# Reshaping a helical minibinder against immunity protein Imm1

The target was immunity protein Imm1 from Eubacteriales, or possibly one domain of it.

Target sequence: MLVCANNGNFPANDKDELKTALNAACGEIWLGEGTDSYPCMAILCCEDGASINYFESEGGTAYVSIGDKTRHGTIDVNIDGEVYQLSRGQIVPEEKILEIAEAFMNEMKLPECVEWEKI

The site lay mostly on the target's strands and adjoining loops, and it mixed hydrophobic, polar and acidic side chains. The binder was a 64-residue miniprotein.

Starting binder: QESRRERRYFRRSRRRIRRRLILPIMYVYWRDELGASPEEAEAMIEELEAELELEEEEEEAAEQ

Computed backbone of the complex, before any changes:
Amino acid sequence: MLVCANNGNFPANDKDELKTALNAACGEIWLGEGTDSYPCMAILCCEDGASINYFESEGGTAYVSIGDKTRHGTIDVNIDGEVYQLSRGQIVPEEKILEIAEAFMNEMKLPECVEWEKI
Amino acid sequence: QESRRERRYFRRSRRRIRRRLILPIMYVYWRDELGASPEEAEAMIEELEAELELEEEEEEAAEQ
Repeated sequence: MLVCANNGNFPANDKDELKTALNAACGEIWLGEGTDSYPCMAILCCEDGASINYFESEGGTAYVSIGDKTRHGTIDVNIDGEVYQLSRGQIVPEEKILEIAEAFMNEMKLPECVEWEKI
Repeated sequence: QESRRERRYFRRSRRRIRRRLILPIMYVYWRDELGASPEEAEAMIEELEAELELEEEEEEAAEQ
């Protein structure tokens, strides 16, 4: 698996490599078999944790992580130098990021350790 | 130069994947923060998709 970030692409083929890659990655983070492959996962880090997005196929369904549904308001995230406002309800805590990423690395399908909203 | 085609290919494919990311972000924002109905948010997504596809086509033409 490849961890693609603004500062480079990092291989991740076990949990230790994945932790190293995620700690080294800057900006928006993309997980997948390559730089243009499906399924793929985006990790959008922000001050409260991250929004995680899963893409099953090029023309197919997108999935957005569900964090705390009772949260309101927005949080800023940077995507390729542009700031976007995300609903706080989709943000998962930092400790969940590695768990979700590891499940994706191991199974290459939608992780079941978190709730998803189908878009 | 030797990587020119490869750099152009990588830039195009990452832009396409990033476009995929913008759509669900904006859908959730319109629905949750602006109170759009599902039908309104879907219509807004279709408009945004068309705009992004046009931008991609213009960028591809400029890179030819």

Nothing here was measured; every structure and every effect on binding was predicted. Each mutant was built on the current lead, the best design up to that point, and compared with it. The first lead was the starting binder, which could not be placed on the target with confidence. Changed positions lay in the binder's first helix unless noted.

## R14->M

The predicted binding outcome for R14->M was a wash, so the current lead stayed. The methionine rested against the target's W30, a natural partner for a flexible, greasy side chain. With no reliable model of the arginine, old and new contacts could not be compared.

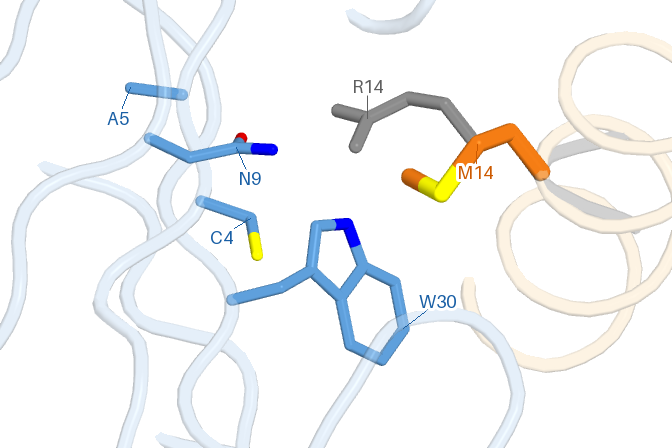
R14->M near target C4, A5, N9 and W30, with the old side chain gray, the new one orange and target residues blue. Throughout, dashed lines are the polar contacts of just the one model drawn; the description keeps to bonds found in a majority of the models.

## R18->T

The R18->T mutant kept about the same predicted affinity and was not adopted. The short, neutral threonine made no lasting contact with the target, and the arginine's role was unknown while the current lead lacked a settled position.

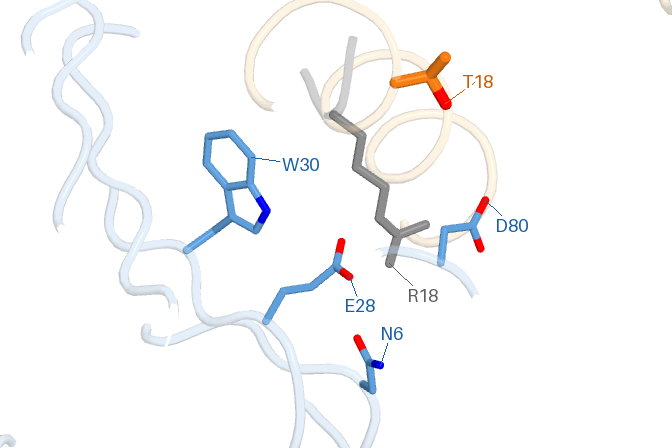
R18->T near target N6, E28, W30 and D80.

## L21->E

Incorporating L21->E reduced predicted affinity, and the change was dropped. Neither version docked convincingly, so contacts offered no explanation. Burying a carboxylate is generally costly, which would matter if this leucine faced a hydrophobic surface.

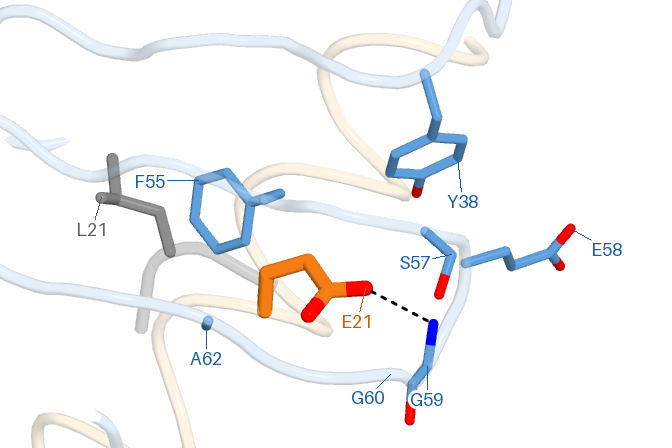
L21->E near target Y38, F55, S57, E58 and A62.

## V28->I

For V28->I, the computed outcome was a gain, and this mutant became the current lead. The binder now had a defined position, with the isoleucine against the target's V64 and I119. Isoleucine is valine with an extra carbon, and that added reach may have helped it settle onto these aliphatic strand residues.

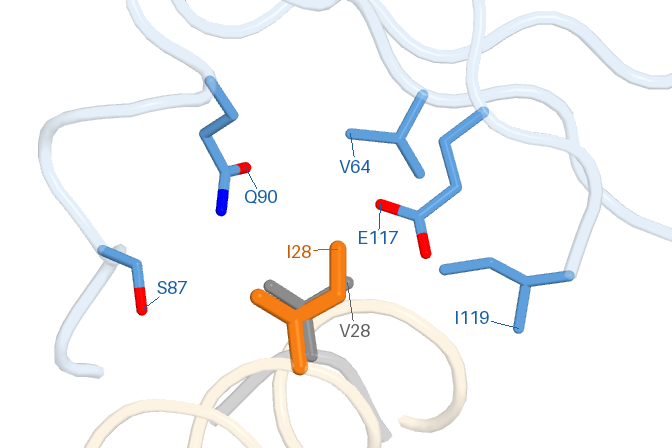
V28->I near target V64, E117 and I119.

## F10->W

The F10->W mutant held roughly level in modelled affinity, leaving the current lead in place. Phenylalanine had touched the target's T35, and the larger tryptophan reached D36 as well. More aromatic surface apparently bought little against this polar loop.

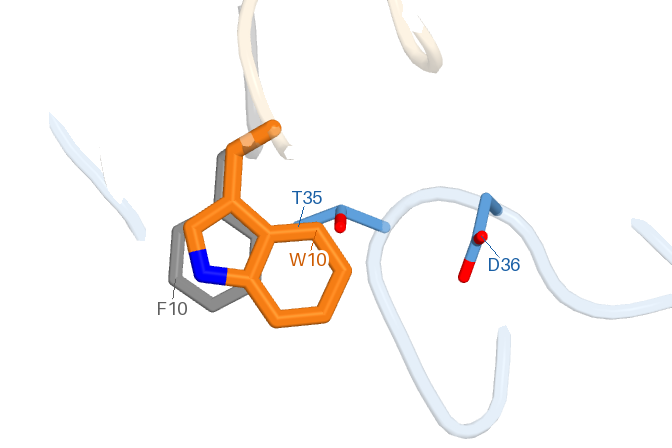
F10->W beside target T35 and D36.

## I17->K

Introducing I17->K boosted predicted affinity, and the change was carried forward. Isoleucine had lain against the target's W30 and D36. Lysine kept the W30 contact and hydrogen-bonded to the backbone of target T35, probably an advantage of having a hydrocarbon stem with a polar tip.

The wider interface shifted too. Binder Y9 gained hydrogen bonds to target T35 and D36, and binder R14 to the backbone of target C4. Among the losses was a salt bridge between binder R16 and target E58.

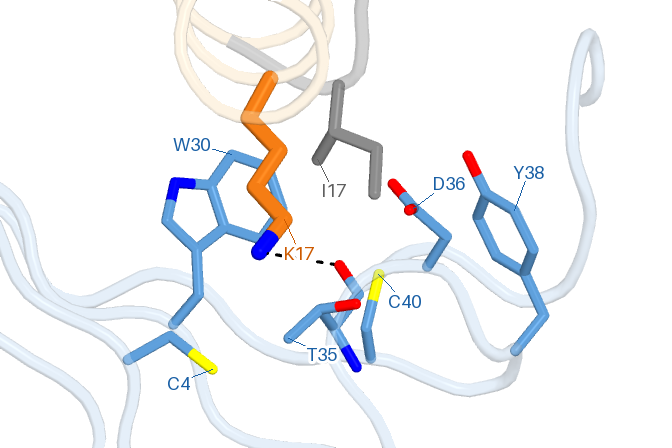
I17->K near target W30, T35, D36 and C40.

## Y27->H

Against the current lead, Y27->H was predicted to make little difference, and it was not kept. Both rings leaned on the target's I119, and binder Y29 picked up a hydrogen bond to target Q85. A smaller ring seemed adequate here.

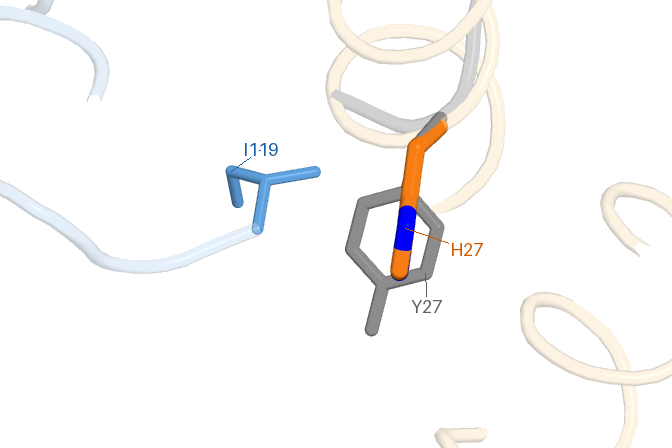
Y27->H beside target I119.

## K17->L and Y29->L

The mutant with K17->L and Y29->L lost predicted affinity and was discarded. Leucine at 17 still met the target's W30 but could not make the lysine's hydrogen bond to the T35 backbone. Leucine at 29 kept the tyrosine's contact with target Q85 but lost T74. The result fitted the earlier preference for lysine over isoleucine, although either change could have been responsible.

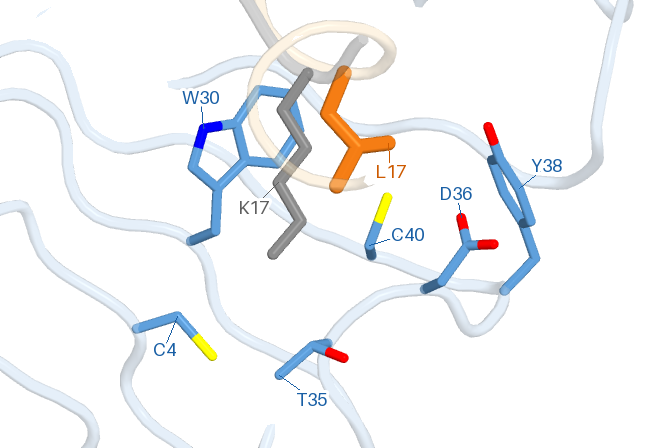
K17->L near target W30, T35, D36 and C40.

## R14->N and Y27->M

Combining R14->N with Y27->M lowered computed affinity, so the current lead stood. The arginine had formed a salt bridge with target E28 and hydrogen bonds to N6 and the backbones of C4 and E28. The shorter, neutral asparagine had no steady partner, whereas methionine at 27 preserved the contact with target I119.

Position 14 was therefore the likelier cause, though it was not isolated. R14->M had been tolerated, but in a binder that had yet to dock reliably.

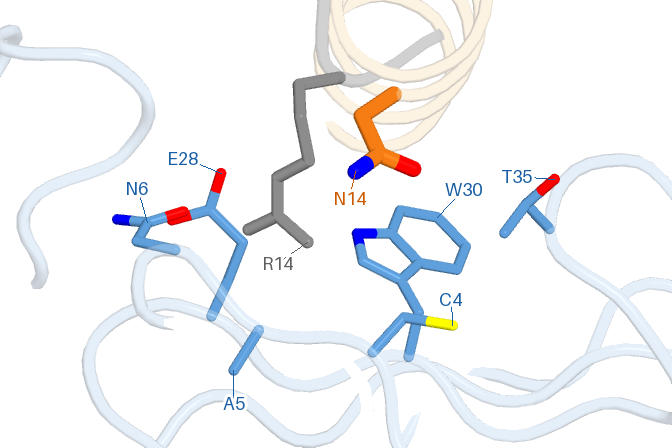
R14->N near target C4, A5, N6 and E28.

## Y27->W

The modelled outcome for Y27->W was a loss, and the tyrosine stayed. Tryptophan touched the target's I119 just as tyrosine had, while binder Y29 gained a hydrogen bond to target Q85 and binder Y9 lost one to target T35. These contacts did not clearly explain the result. Since histidine had been tolerated, the bulkier ring may have fitted less comfortably.

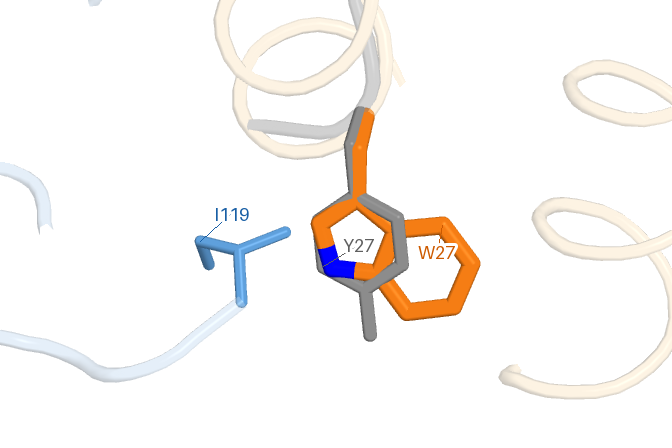
Y27->W beside target I119.

## R20->E and I28->M

The mutant carrying R20->E and I28->M retained roughly the same predicted affinity and did not replace the current lead. Glutamate kept the arginine's hydrogen bond to target Y38 and its contact with F55, but lost the bonds to the backbones of S57 and G60. Methionine covered target V64 and I119 as isoleucine had. Unless the changes offset each other, a positive charge at 20 was dispensable.

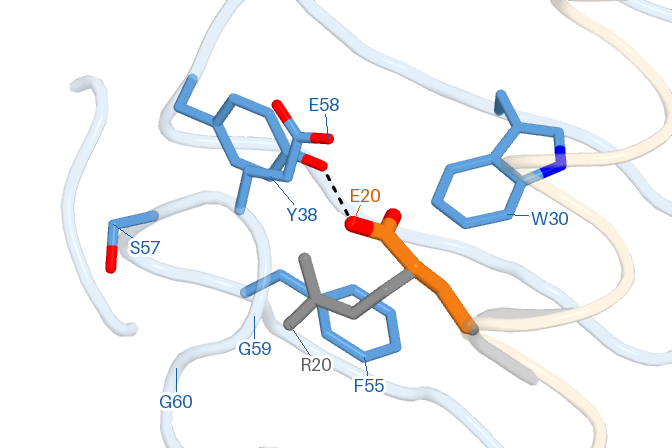
R20->E near target Y38, F55, S57 and G60.

## P24->N

Incorporating P24->N sharply reduced predicted affinity, and it was rejected. Proline had sat against the target's A62; with asparagine, the binder could no longer be placed reliably. Proline usually strains a helix, but removing it was evidently not enough to help. The polar amide may have suited the hydrophobic surroundings poorly.

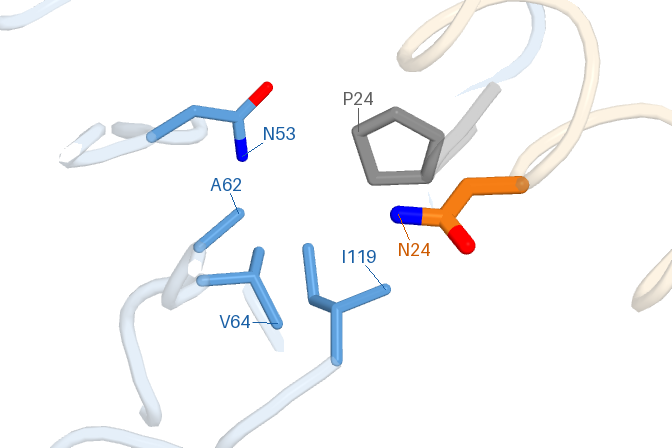
P24->N near target N53, A62, V64 and I119.

## R20->W and Y29->H

For R20->W with Y29->H, the predicted result was a loss, and neither was kept. Tryptophan lay against target E58 and G59, giving up the arginine's contact with F55 and its hydrogen bonds to Y38 and the loop backbone. Histidine hydrogen-bonded to target Q85 but lost the tyrosine's contact with T74. Either change could have done the damage, and both mutants that replaced Y29 had fared worse.

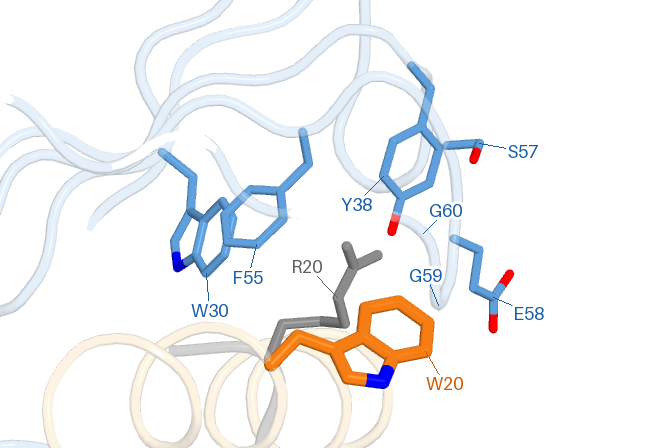
R20->W near target Y38, F55, E58 and G59.

## P24->T and E33->I

The mutant with P24->T and E33->I gained greatly in predicted affinity and became the current lead. Position 24 traded contact with target A62 for I119. Isoleucine at 33 stayed against target T74 but gave up the glutamate's contact with G73 and its hydrogen bond to S87. Binder Y9 and F10 also made new contacts, with target D36 and with N9 and T35 respectively.

Unlike asparagine, threonine is branched and offers a methyl group, so it may have preserved hydrophobic packing while easing the proline's strain. Isoleucine may have suited the methyl group of target T74. The credit could not be divided between them.

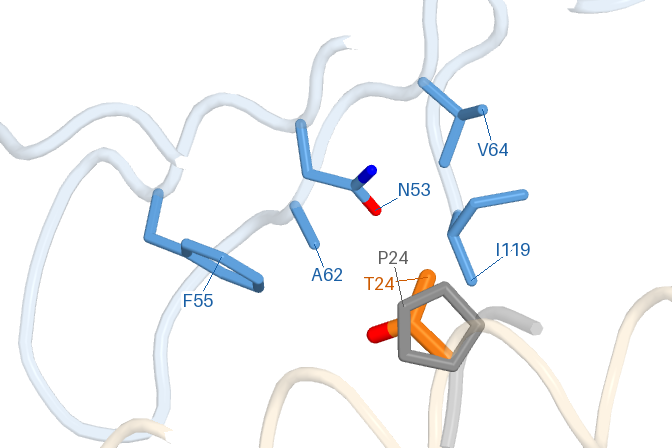
P24->T near target N53, F55, A62, V64 and I119.

## F10->E and A41->V

Adding F10->E and A41->V raised computed affinity, and both were carried forward. Glutamate kept the phenylalanine's contact with target T35 but lost N9. Position 41, in the second helix, had no steady target contact before or after, and binder L21 shifted from target E28 to I79.

The contacts did not account for the gain. Glutamate might have suited an exposed edge or balanced the binder's nearby arginines, or valine might have acted through the binder's own fold.

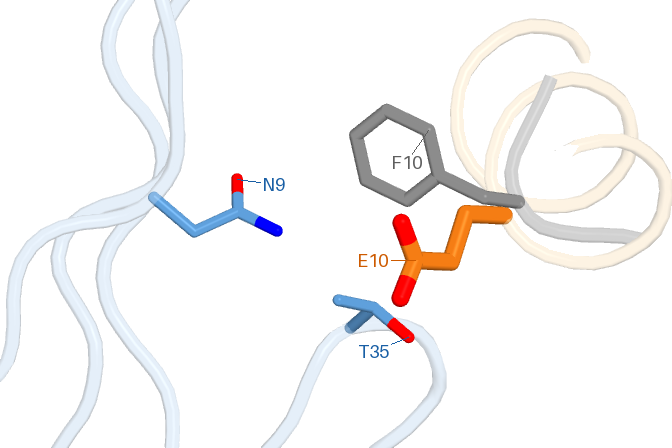
F10->E beside target N9 and T35.

## I25->L and I28->L

The predicted outcome for I25->L with I28->L was a wash, so both isoleucines remained. Leucine at 25 kept contact with target L44 and L86 but lost Y84, and leucine at 28 still met target V64 and I119. These hydrophobic patches seemed to accept either branching pattern.

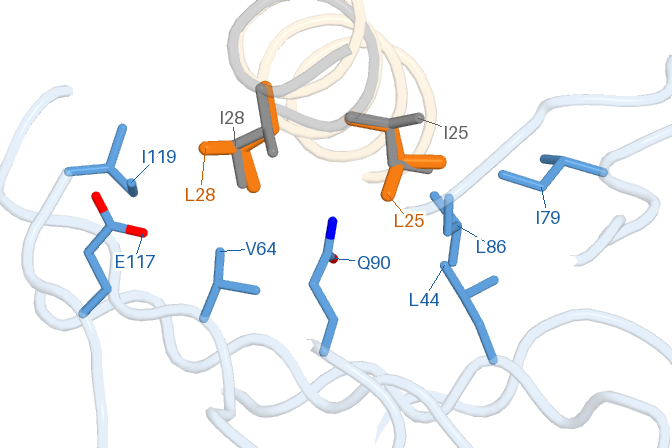
I25->L and I28->L near target L44, V64, L86 and I119.

## I22->Y

The I22->Y mutant lost a great deal of predicted affinity and was set aside. Both side chains touched the target's Y84, so the local contact did not explain the drop. Elsewhere, binder T24 gained contacts with target N53 and F55, while binder R14 lost its packing against target A5 and E28 and its hydrogen bond to N6. The larger ring may have nudged the whole helix out of its favored position.

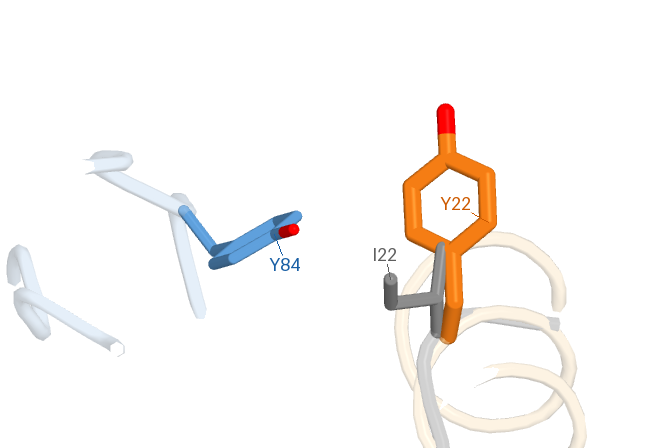
I22->Y beside target Y84.

## R20->I and R31->I

Incorporating R20->I and R31->I reduced modelled affinity, and the current lead was retained. Isoleucine at 20 still touched target F55 but could not hydrogen-bond to the backbones of S57 and G60. At 31, the salt bridge to target E117 disappeared with nothing in its place. The earlier glutamate mutant had lost those backbone bonds at little apparent cost, which cast suspicion on position 31 without isolating it.

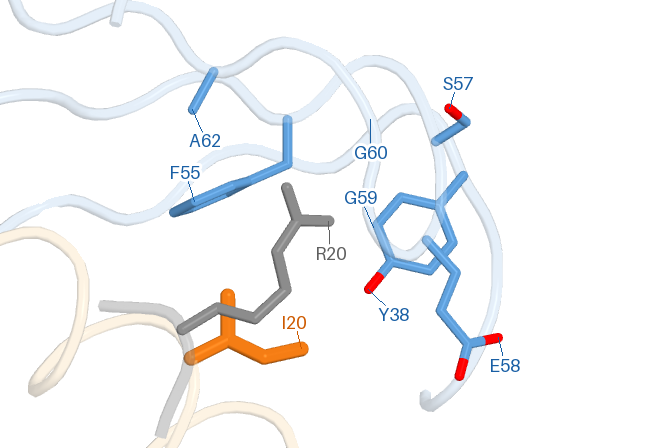
R20->I near target Y38, F55, S57 and G60.

## The final design

The best design overall carried F10->E, I17->K, P24->T, V28->I, E33->I and A41->V. It was predicted to bind far better than the starting binder, with a confidently modelled interface.

Final binder: QESRRERRYERRSRRRKRRRLILTIMYIYWRDILGASPEEVEAMIEELEAELELEEEEEEAAEQ

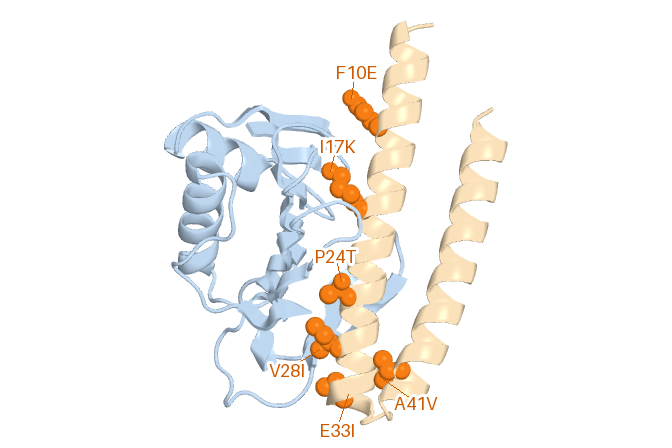
The final complex, with the target pale blue, the binder pale orange and side chains that differ from the start as orange spheres.

## What this target wants from a binder

The predictions favored one long helix with a hydrophobic middle. Binder L21 lay among target W30, A42, L44 and I79, binder I25 met target L44, Y84 and L86, and binder I28 covered target V64 and I119. Medium-sized aliphatic side chains suited these positions, with some latitude at 25 and 28. Isoleucine was preferred to tyrosine at 22, and tyrosine or histidine served at 27. Threonine at 24 and isoleucine at 33 were favored as a pair.

Around that middle, the models favored long side chains with polar tips. Lysine at 17 spanned target W30 and the T35 backbone, and arginines at 14, 18 and 31 formed salt bridges with the target's acidic E28, D80 and E117, though their individual worth was not established. Binder Y9 and S13 hydrogen-bonded to target D36, and binder Y29 to target Q85. Position 20 could take arginine or glutamate against target F55, and position 10 needed no aromatic ring.

The clearest things to avoid were asparagine at 24 and tyrosine at 22, followed by glutamate at 21 and tryptophan at 27. On the weaker evidence of paired changes, the predictions also discouraged replacing R14, Y29 or R31, or putting a hydrophobic side chain at 20.